Side-chain changes in a minibinder for a clostridial DUF5348 protein

The starting design is a helical minibinder of 77 residues, modelled with its third helix and a loop lying against a DUF5348 domain-containing protein from Clostridia. The structures and outcomes described here are all computed, not measured, and may be mistaken.

Target sequence: MEYKEGRLGYNRKNDRYGLLVTDLWEIDGFSCGNRLQVEINGEWVDTHMEMDWSTGKGIWYLTGTDLKGSALENKRVRVLRDR

Starting binder: QNVSPETRAAALESIAALILEKIRAGEYPTDEEVDNRVDAVRREYGADVDPNRVFDAVSHARHLGLTEPETVAALLQ

Folding the sequences together gives this model.
Amino acid sequence: MEYKEGRLGYNRKNDRYGLLVTDLWEIDGFSCGNRLQVEINGEWVDTHMEMDWSTGKGIWYLTGTDLKGSALENKRVRVLRDR
Amino acid sequence: QNVSPETRAAALESIAALILEKIRAGEYPTDEEVDNRVDAVRREYGADVDPNRVFDAVSHARHLGLTEPETVAALLQ
């Protein structure tokens, strides 16, 4: 299994958090339910991107973590290569 | 594509049916399920739908408690 590893960045073109690798969009935006891993305290944690609709306007977050909205910026993440 | 509003509404209701199926099952569709349904509505109705919006509509429709294809389809407009 190989991973594509990079950082989350907010993409204003589509209002999603995407995967940046060396300042290039490898994934231009995650959708709700898209699975990924995020590094927390030196460990890779399984999660998925989700939207919190409680305020009417959606706020992106990673399920099972404290990471929501601007806290997502620059977090180390990786996705499995599709093989 | 230049499709009538009625044709586009029918296309969106077809996608809404998939969304409602997944909401009732407590899941998200797979990439393949979404791509297949988006391709099918393109073939049948000539309508284009962004696959990413389908995933987000599952989340949004679930939050709103929507149960009818017409109301779910409105999220995809």

From the binder's loop, Tyr28 rests on target Cys32 and Gly33 and hydrogen-bonds to Glu50. Along helix 3, binder Asn52 lies against target Arg16 and hydrogen-bonds to Ser31, which binder Phe55 also touches. Binder Asp56 forms a salt bridge with target Arg16, packs against Cys32 and hydrogen-bonds to its backbone. Binder Ser59 also touches Cys32 and hydrogen-bonds to target Glu50 and Trp53, while binder His60 and His63 lean on Trp53. The target's Arg16, Gly33 and Glu50 lie in strands, and its Ser31, Cys32 and Trp53 in loops.

Every change is made in the binder. Each variant is built on and compared with the baseline, the best design up to that point.

Rank Y28I against the baseline: which is expected to bind more strongly?

Prediction: The baseline, by a wide margin. Binder Tyr28 covers target Cys32 and Gly33 and reaches Glu50, but with isoleucine the model finds no reliable way to place the binder. A short, branched side chain has neither the flat ring nor the hydroxyl, and either loss could matter.

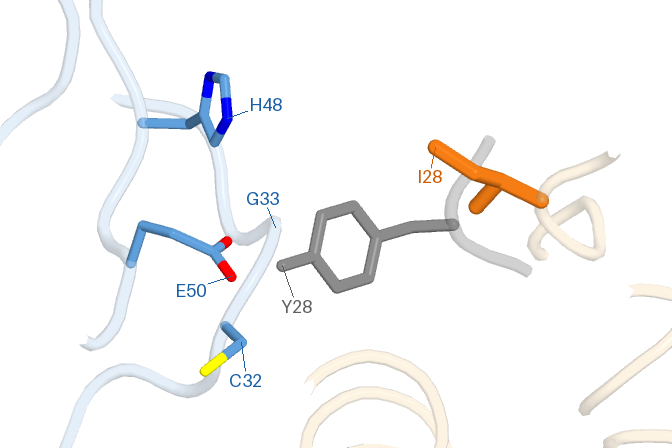
Y28I beside target Cys32, Gly33 and Glu50, with the old side chain gray, the new one orange and target residues blue. The close-ups each come from a single predicted structure, whose polar contacts are dashed; the discussion ignores those that don't recur across predictions.

Is A47V/H60K likely to strengthen binding?

Prediction: No, it probably weakens it. Binder position 47, in a loop, makes no lasting target contact as alanine or valine. Lys60 touches target Trp53 as histidine does, but binder Asp56 stops packing against Cys32. A flexible lysine may be a poorer partner for tryptophan than a ring, though the effects of the two changes cannot be separated.

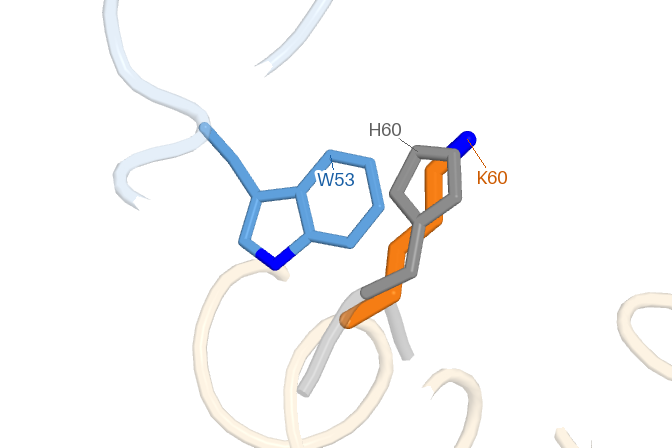
H60K next to target Trp53.

Good or bad for predicted binding: R53S/R62Q?

Prediction: Very bad. In the baseline these helix 3 arginines only graze the target, binder Arg53 at Arg16 and binder Arg62 at Glu50, yet the variant has no dependable docked position. Such light contacts do not explain so large a loss. Removing positive charge or disturbing the helix might contribute.

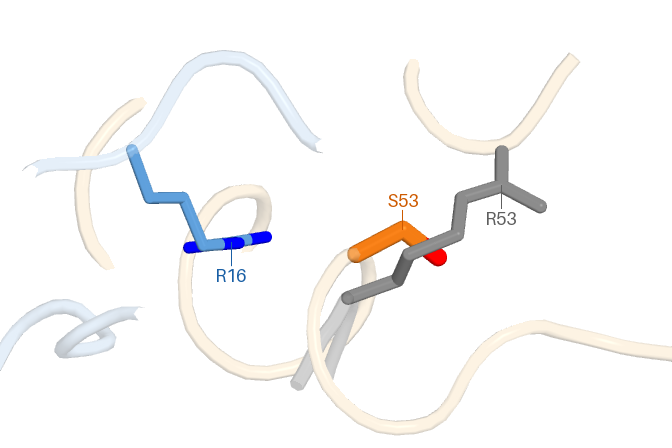
Binder change R53S near target Arg16.

Quick sanity check on D56W: expected gain, loss, or wash?

Prediction: A large loss. Binder Asp56 pairs with target Arg16 and accepts a hydrogen bond from the Cys32 backbone. With tryptophan, no convincing complex forms in the model. Its bulky, neutral ring cannot replace the carboxylate in either role and probably crowds the site.

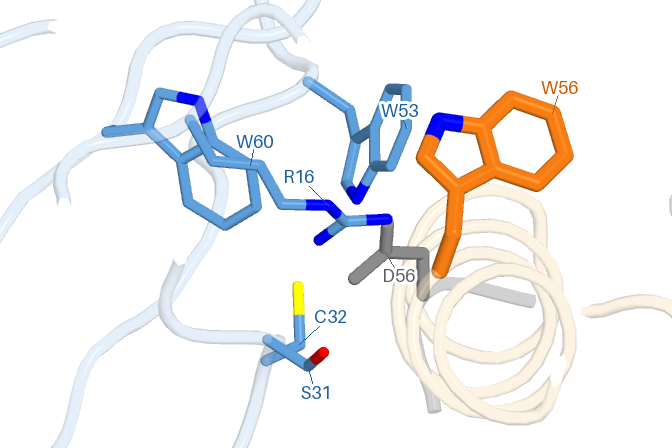
D56W overlaid on the baseline pose, among target Arg16, Ser31, Cys32 and Trp53.

Is modelled binding diminished in the H63F variant?

Prediction: No, it is enhanced. Binder His63 touches target Trp53, whereas Phe63 reaches Ser54 as well, and binder Ser59 now packs against Trp53 too. The larger, less polar ring plausibly fits the tryptophan better and buries more of this loop. H63F is carried into the baseline.

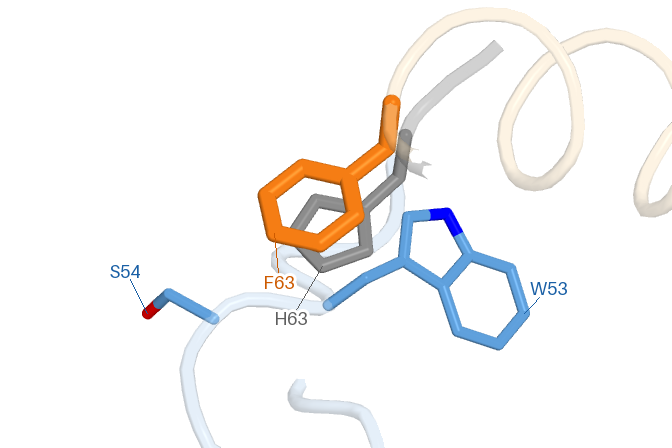
H63F beside target Trp53 and Ser54.

Is the Y28T/S59W variant expected to bind the target worse?

Prediction: Yes, much worse. Binder Tyr28 and Ser59 both hydrogen-bond to target Glu50, and Ser59 is tucked against Cys32 and Trp53. The variant's placement is uncertain. Threonine is probably too short to stand in for tyrosine, and tryptophan too large for the serine's space, but either change could account for the result.

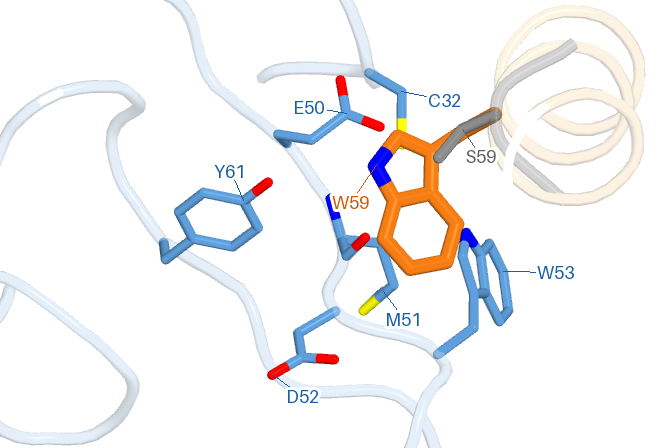
S59W superimposed on the baseline pose, near target Cys32, Glu50 and Trp53.

Rank F63L against the baseline: which should bind more strongly?

Prediction: The baseline, by far. Binder Phe63 lies against target Trp53 and Ser54, while leucine leaves the model without a trustworthy complex. Histidine and phenylalanine both support docking, which suggests that a flat aromatic ring matters here and hydrophobicity alone is not enough.

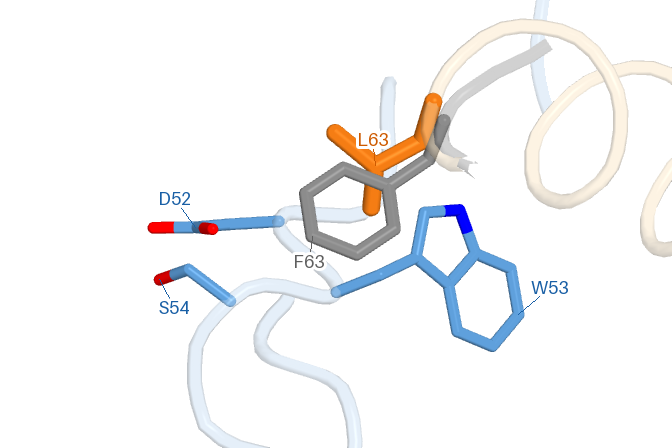
F63L laid onto the baseline pose, by target Trp53 and Ser54.

Is D56Y/F63Y likely to strengthen binding?

Prediction: No, it probably weakens it greatly, and the binder finds no clear seat. Tyr56 gives up the charge that pairs with target Arg16, while Tyr63 adds a hydroxyl to the ring that meets target Trp53 and Ser54. Given D56W, losing the aspartate may suffice, so this says little about tyrosine at 63.

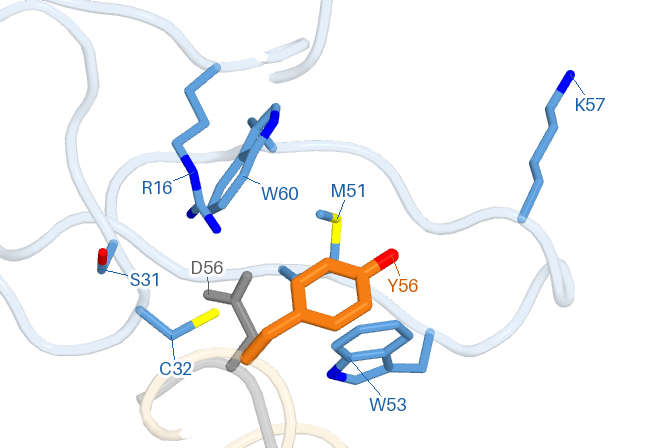
D56Y overlaid on the baseline pose, with target Arg16, Cys32 and Trp53.

Good or bad for modelled binding: Y28H?

Prediction: Very bad. Binder His28 only brushes target Cys32 and Gly33 and lacks the tyrosine's hydrogen bond to Glu50. Binder Ser59 also stops packing against target Trp53. Histidine is aromatic and polar but shorter, so the position seems to need tyrosine's reach as well as a ring.

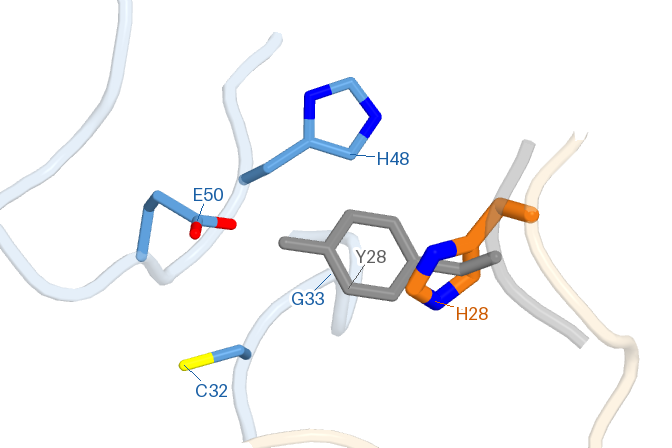
Y28H near target Cys32, Gly33 and Glu50.

Quick sanity check on F55M: likely gain, loss, or wash?

Prediction: A gain. On helix 3, binder Phe55 touches target Ser31, and Met55 extends that contact to Gly33. Nearby, binder Asn52 trades its hydrogen bond to Ser31 for packing against it. Flexible methionine may follow this surface more closely than a rigid ring, particularly over a glycine, which has no side chain in the way. F55M joins H63F in the baseline.

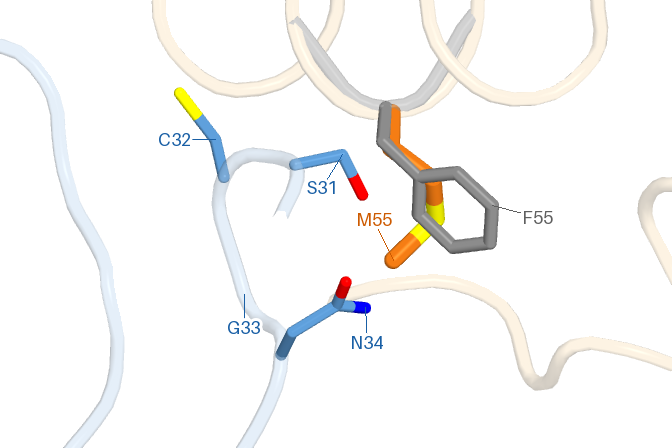
F55M alongside target Ser31, Cys32 and Gly33.

Is predicted binding diminished in the Y28I/H60Y variant?

Prediction: Yes, severely. Ile28 removes the binder tyrosine's contacts with target Cys32, Gly33 and Glu50, and Tyr60 puts a larger ring where histidine meets target Trp53. No reliable arrangement emerges. Y28I does the same alone, so tyrosine at 60 cannot be judged, except that it offers no rescue.

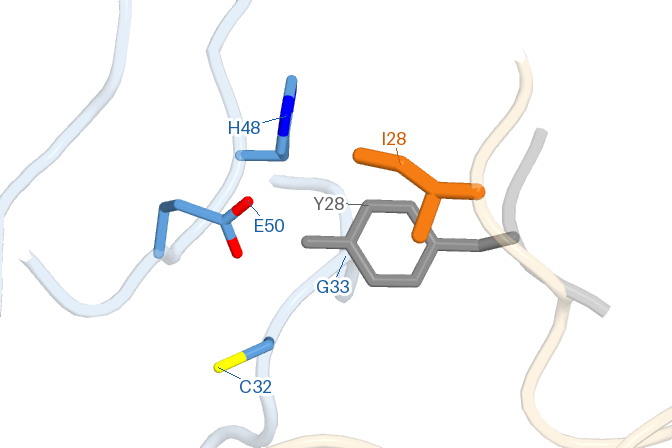
Y28I with target Cys32, Gly33 and Glu50.

Is the Y28E variant likely to bind the target worse?

Prediction: Yes, far worse, with no credible docked structure. Glutamate removes the binder ring that covers target Cys32 and Gly33. It also swaps a hydrogen-bond donor for a negative charge near target Glu50, which probably adds repulsion to the lost packing.

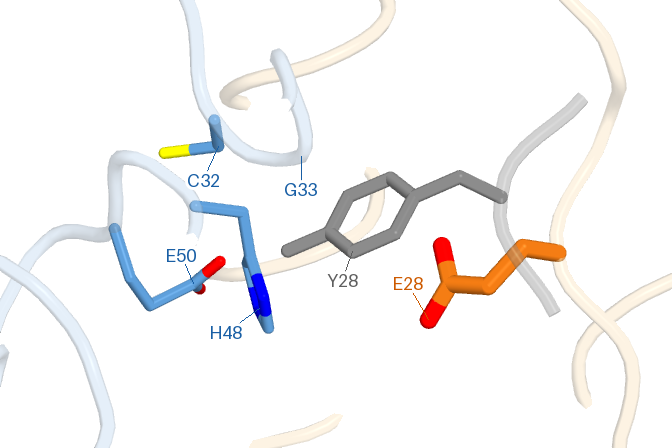
Y28E near target Cys32, Gly33 and Glu50.

Rank Y28R/D56V against the baseline: which is predicted to bind more strongly?

Prediction: The baseline, by a long way. Binder Arg28 could in principle pair with target Glu50 in the tyrosine's place, but the model cannot settle on a complex. Val56 meanwhile removes the aspartate that bonds to target Arg16 and the Cys32 backbone and, in this baseline, also touches Trp53. Both positions are sensitive in other variants, so neither change can be singled out.

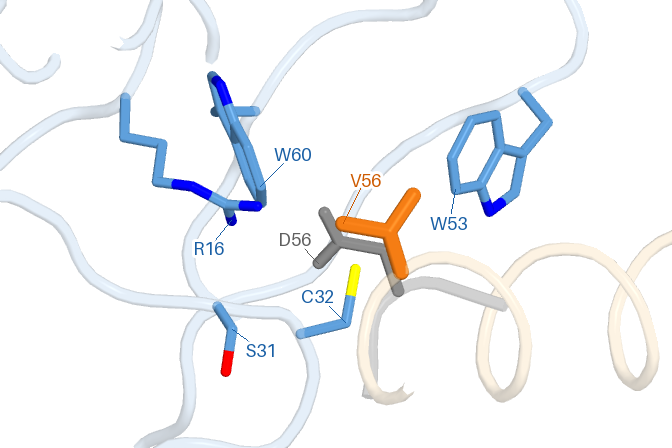
D56V superimposed on the baseline pose, among target Arg16, Cys32 and Trp53.

Is S59N/H60F likely to strengthen binding?

Prediction: No, it probably weakens it sharply. Binder Ser59 hydrogen-bonds to target Glu50 and Trp53, with binder His60 resting on that same tryptophan, and the variant has no well-defined placement. Asparagine can form hydrogen bonds but may be too long for the serine's niche. Phenylalanine at 60 may also contribute.

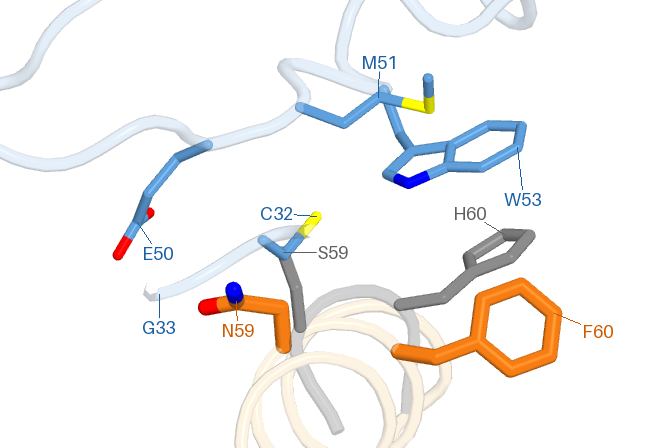
S59N/H60F beside target Cys32, Glu50 and Trp53.

Good or bad for predicted binding: D31Q/N52P?

Prediction: Good. Binder position 31, in helix 2, makes no persistent target contact before or after. Binder Asn52 packs against target Arg16 and Ser31, whereas Pro52 only skims them, and binder Asp56 loses its contact with target Trp53. The contacts therefore do not explain the gain. Proline might steady the start of helix 3, or removing a negative charge might help, but neither change is tested alone. Both enter the baseline.

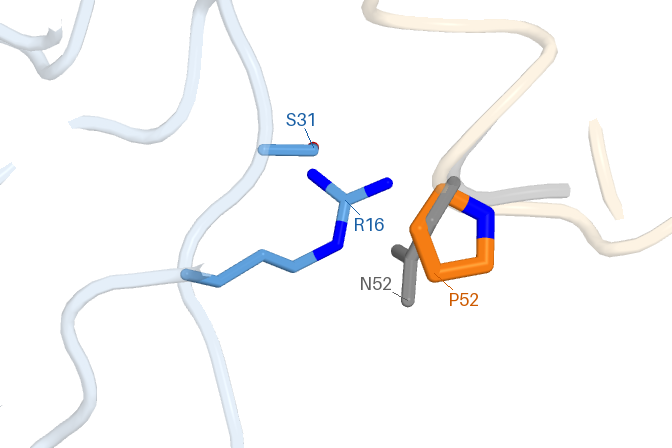
N52P near target Arg16 and Ser31.

Quick sanity check on S59A: expected gain, loss, or wash?

Prediction: A large loss. Binder Ala59 still touches target Cys32, but the hydrogen bonds to Glu50 and Trp53 disappear, along with the packing against Trp53. Alanine is essentially serine without its hydroxyl, so this strongly suggests that smallness is insufficient and the hydroxyl itself matters.

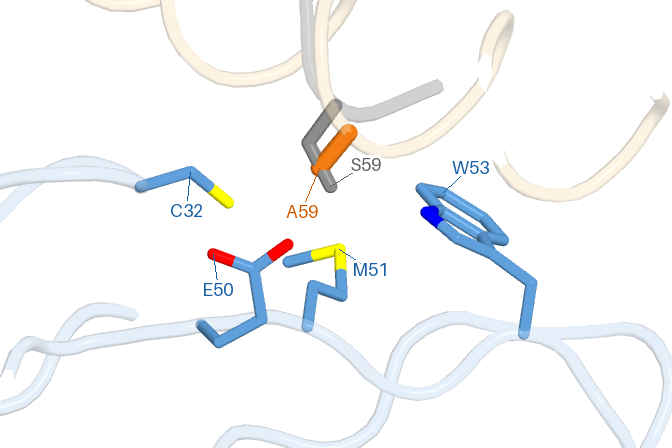
S59A among target Cys32, Glu50 and Trp53.

Is modelled binding diminished in the S59Y variant?

Prediction: Yes, greatly, and the binder's position becomes unreliable. Tyrosine keeps a hydroxyl but carries it at the far end of a bulky ring. It probably cannot fit where binder Ser59 sits, against target Cys32 and Trp53, or reproduce the bonds to Glu50 and Trp53.

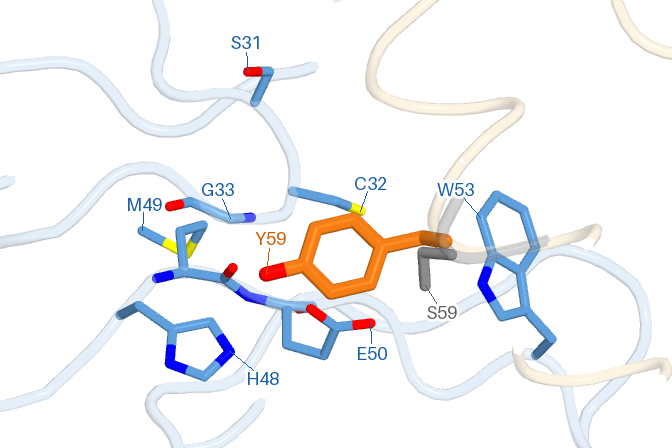
S59Y laid onto the baseline pose, near target Cys32, Gly33, Glu50 and Trp53.

The best design overall carries D31Q/N52P/F55M/H63F. It is predicted to bind far better than the starting design, and its interface is modelled with confidence.

Final binder: QNVSPETRAAALESIAALILEKIRAGEYPTQEEVDNRVDAVRREYGADVDPPRVMDAVSHARFLGLTEPETVAALLQ

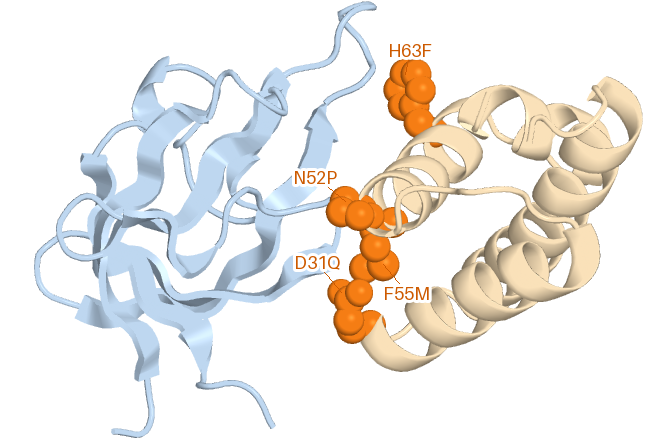
The whole final complex, with the target pale blue, the binder pale orange and side chains that differ from the start shown as orange spheres.

Against this target, the predictions favor a precise polar core. Binder position 28 suits tyrosine, whose ring covers target Cys32 and Gly33 while its hydroxyl reaches Glu50. Position 56 suits aspartate, meeting target Arg16 and the Cys32 backbone. Position 59 suits serine, a small side chain whose hydroxyl links target Glu50 and Trp53.

Around that core, they favor flexible methionine at binder position 55, over target Ser31 and Gly33, and aromatic phenylalanine at 63, against target Trp53 and Ser54. Binder His60 is worth keeping beside Trp53, though it is never changed alone. Binder Gln31 and Pro52 are supported only as a pair.

The predictions argue against shorter or acidic side chains at binder position 28, a bulky neutral one at 56, added bulk or a missing hydroxyl at 59, and leucine at 63. They also disfavor replacing binder Arg53 and Arg62 together, however lightly those residues touch the target.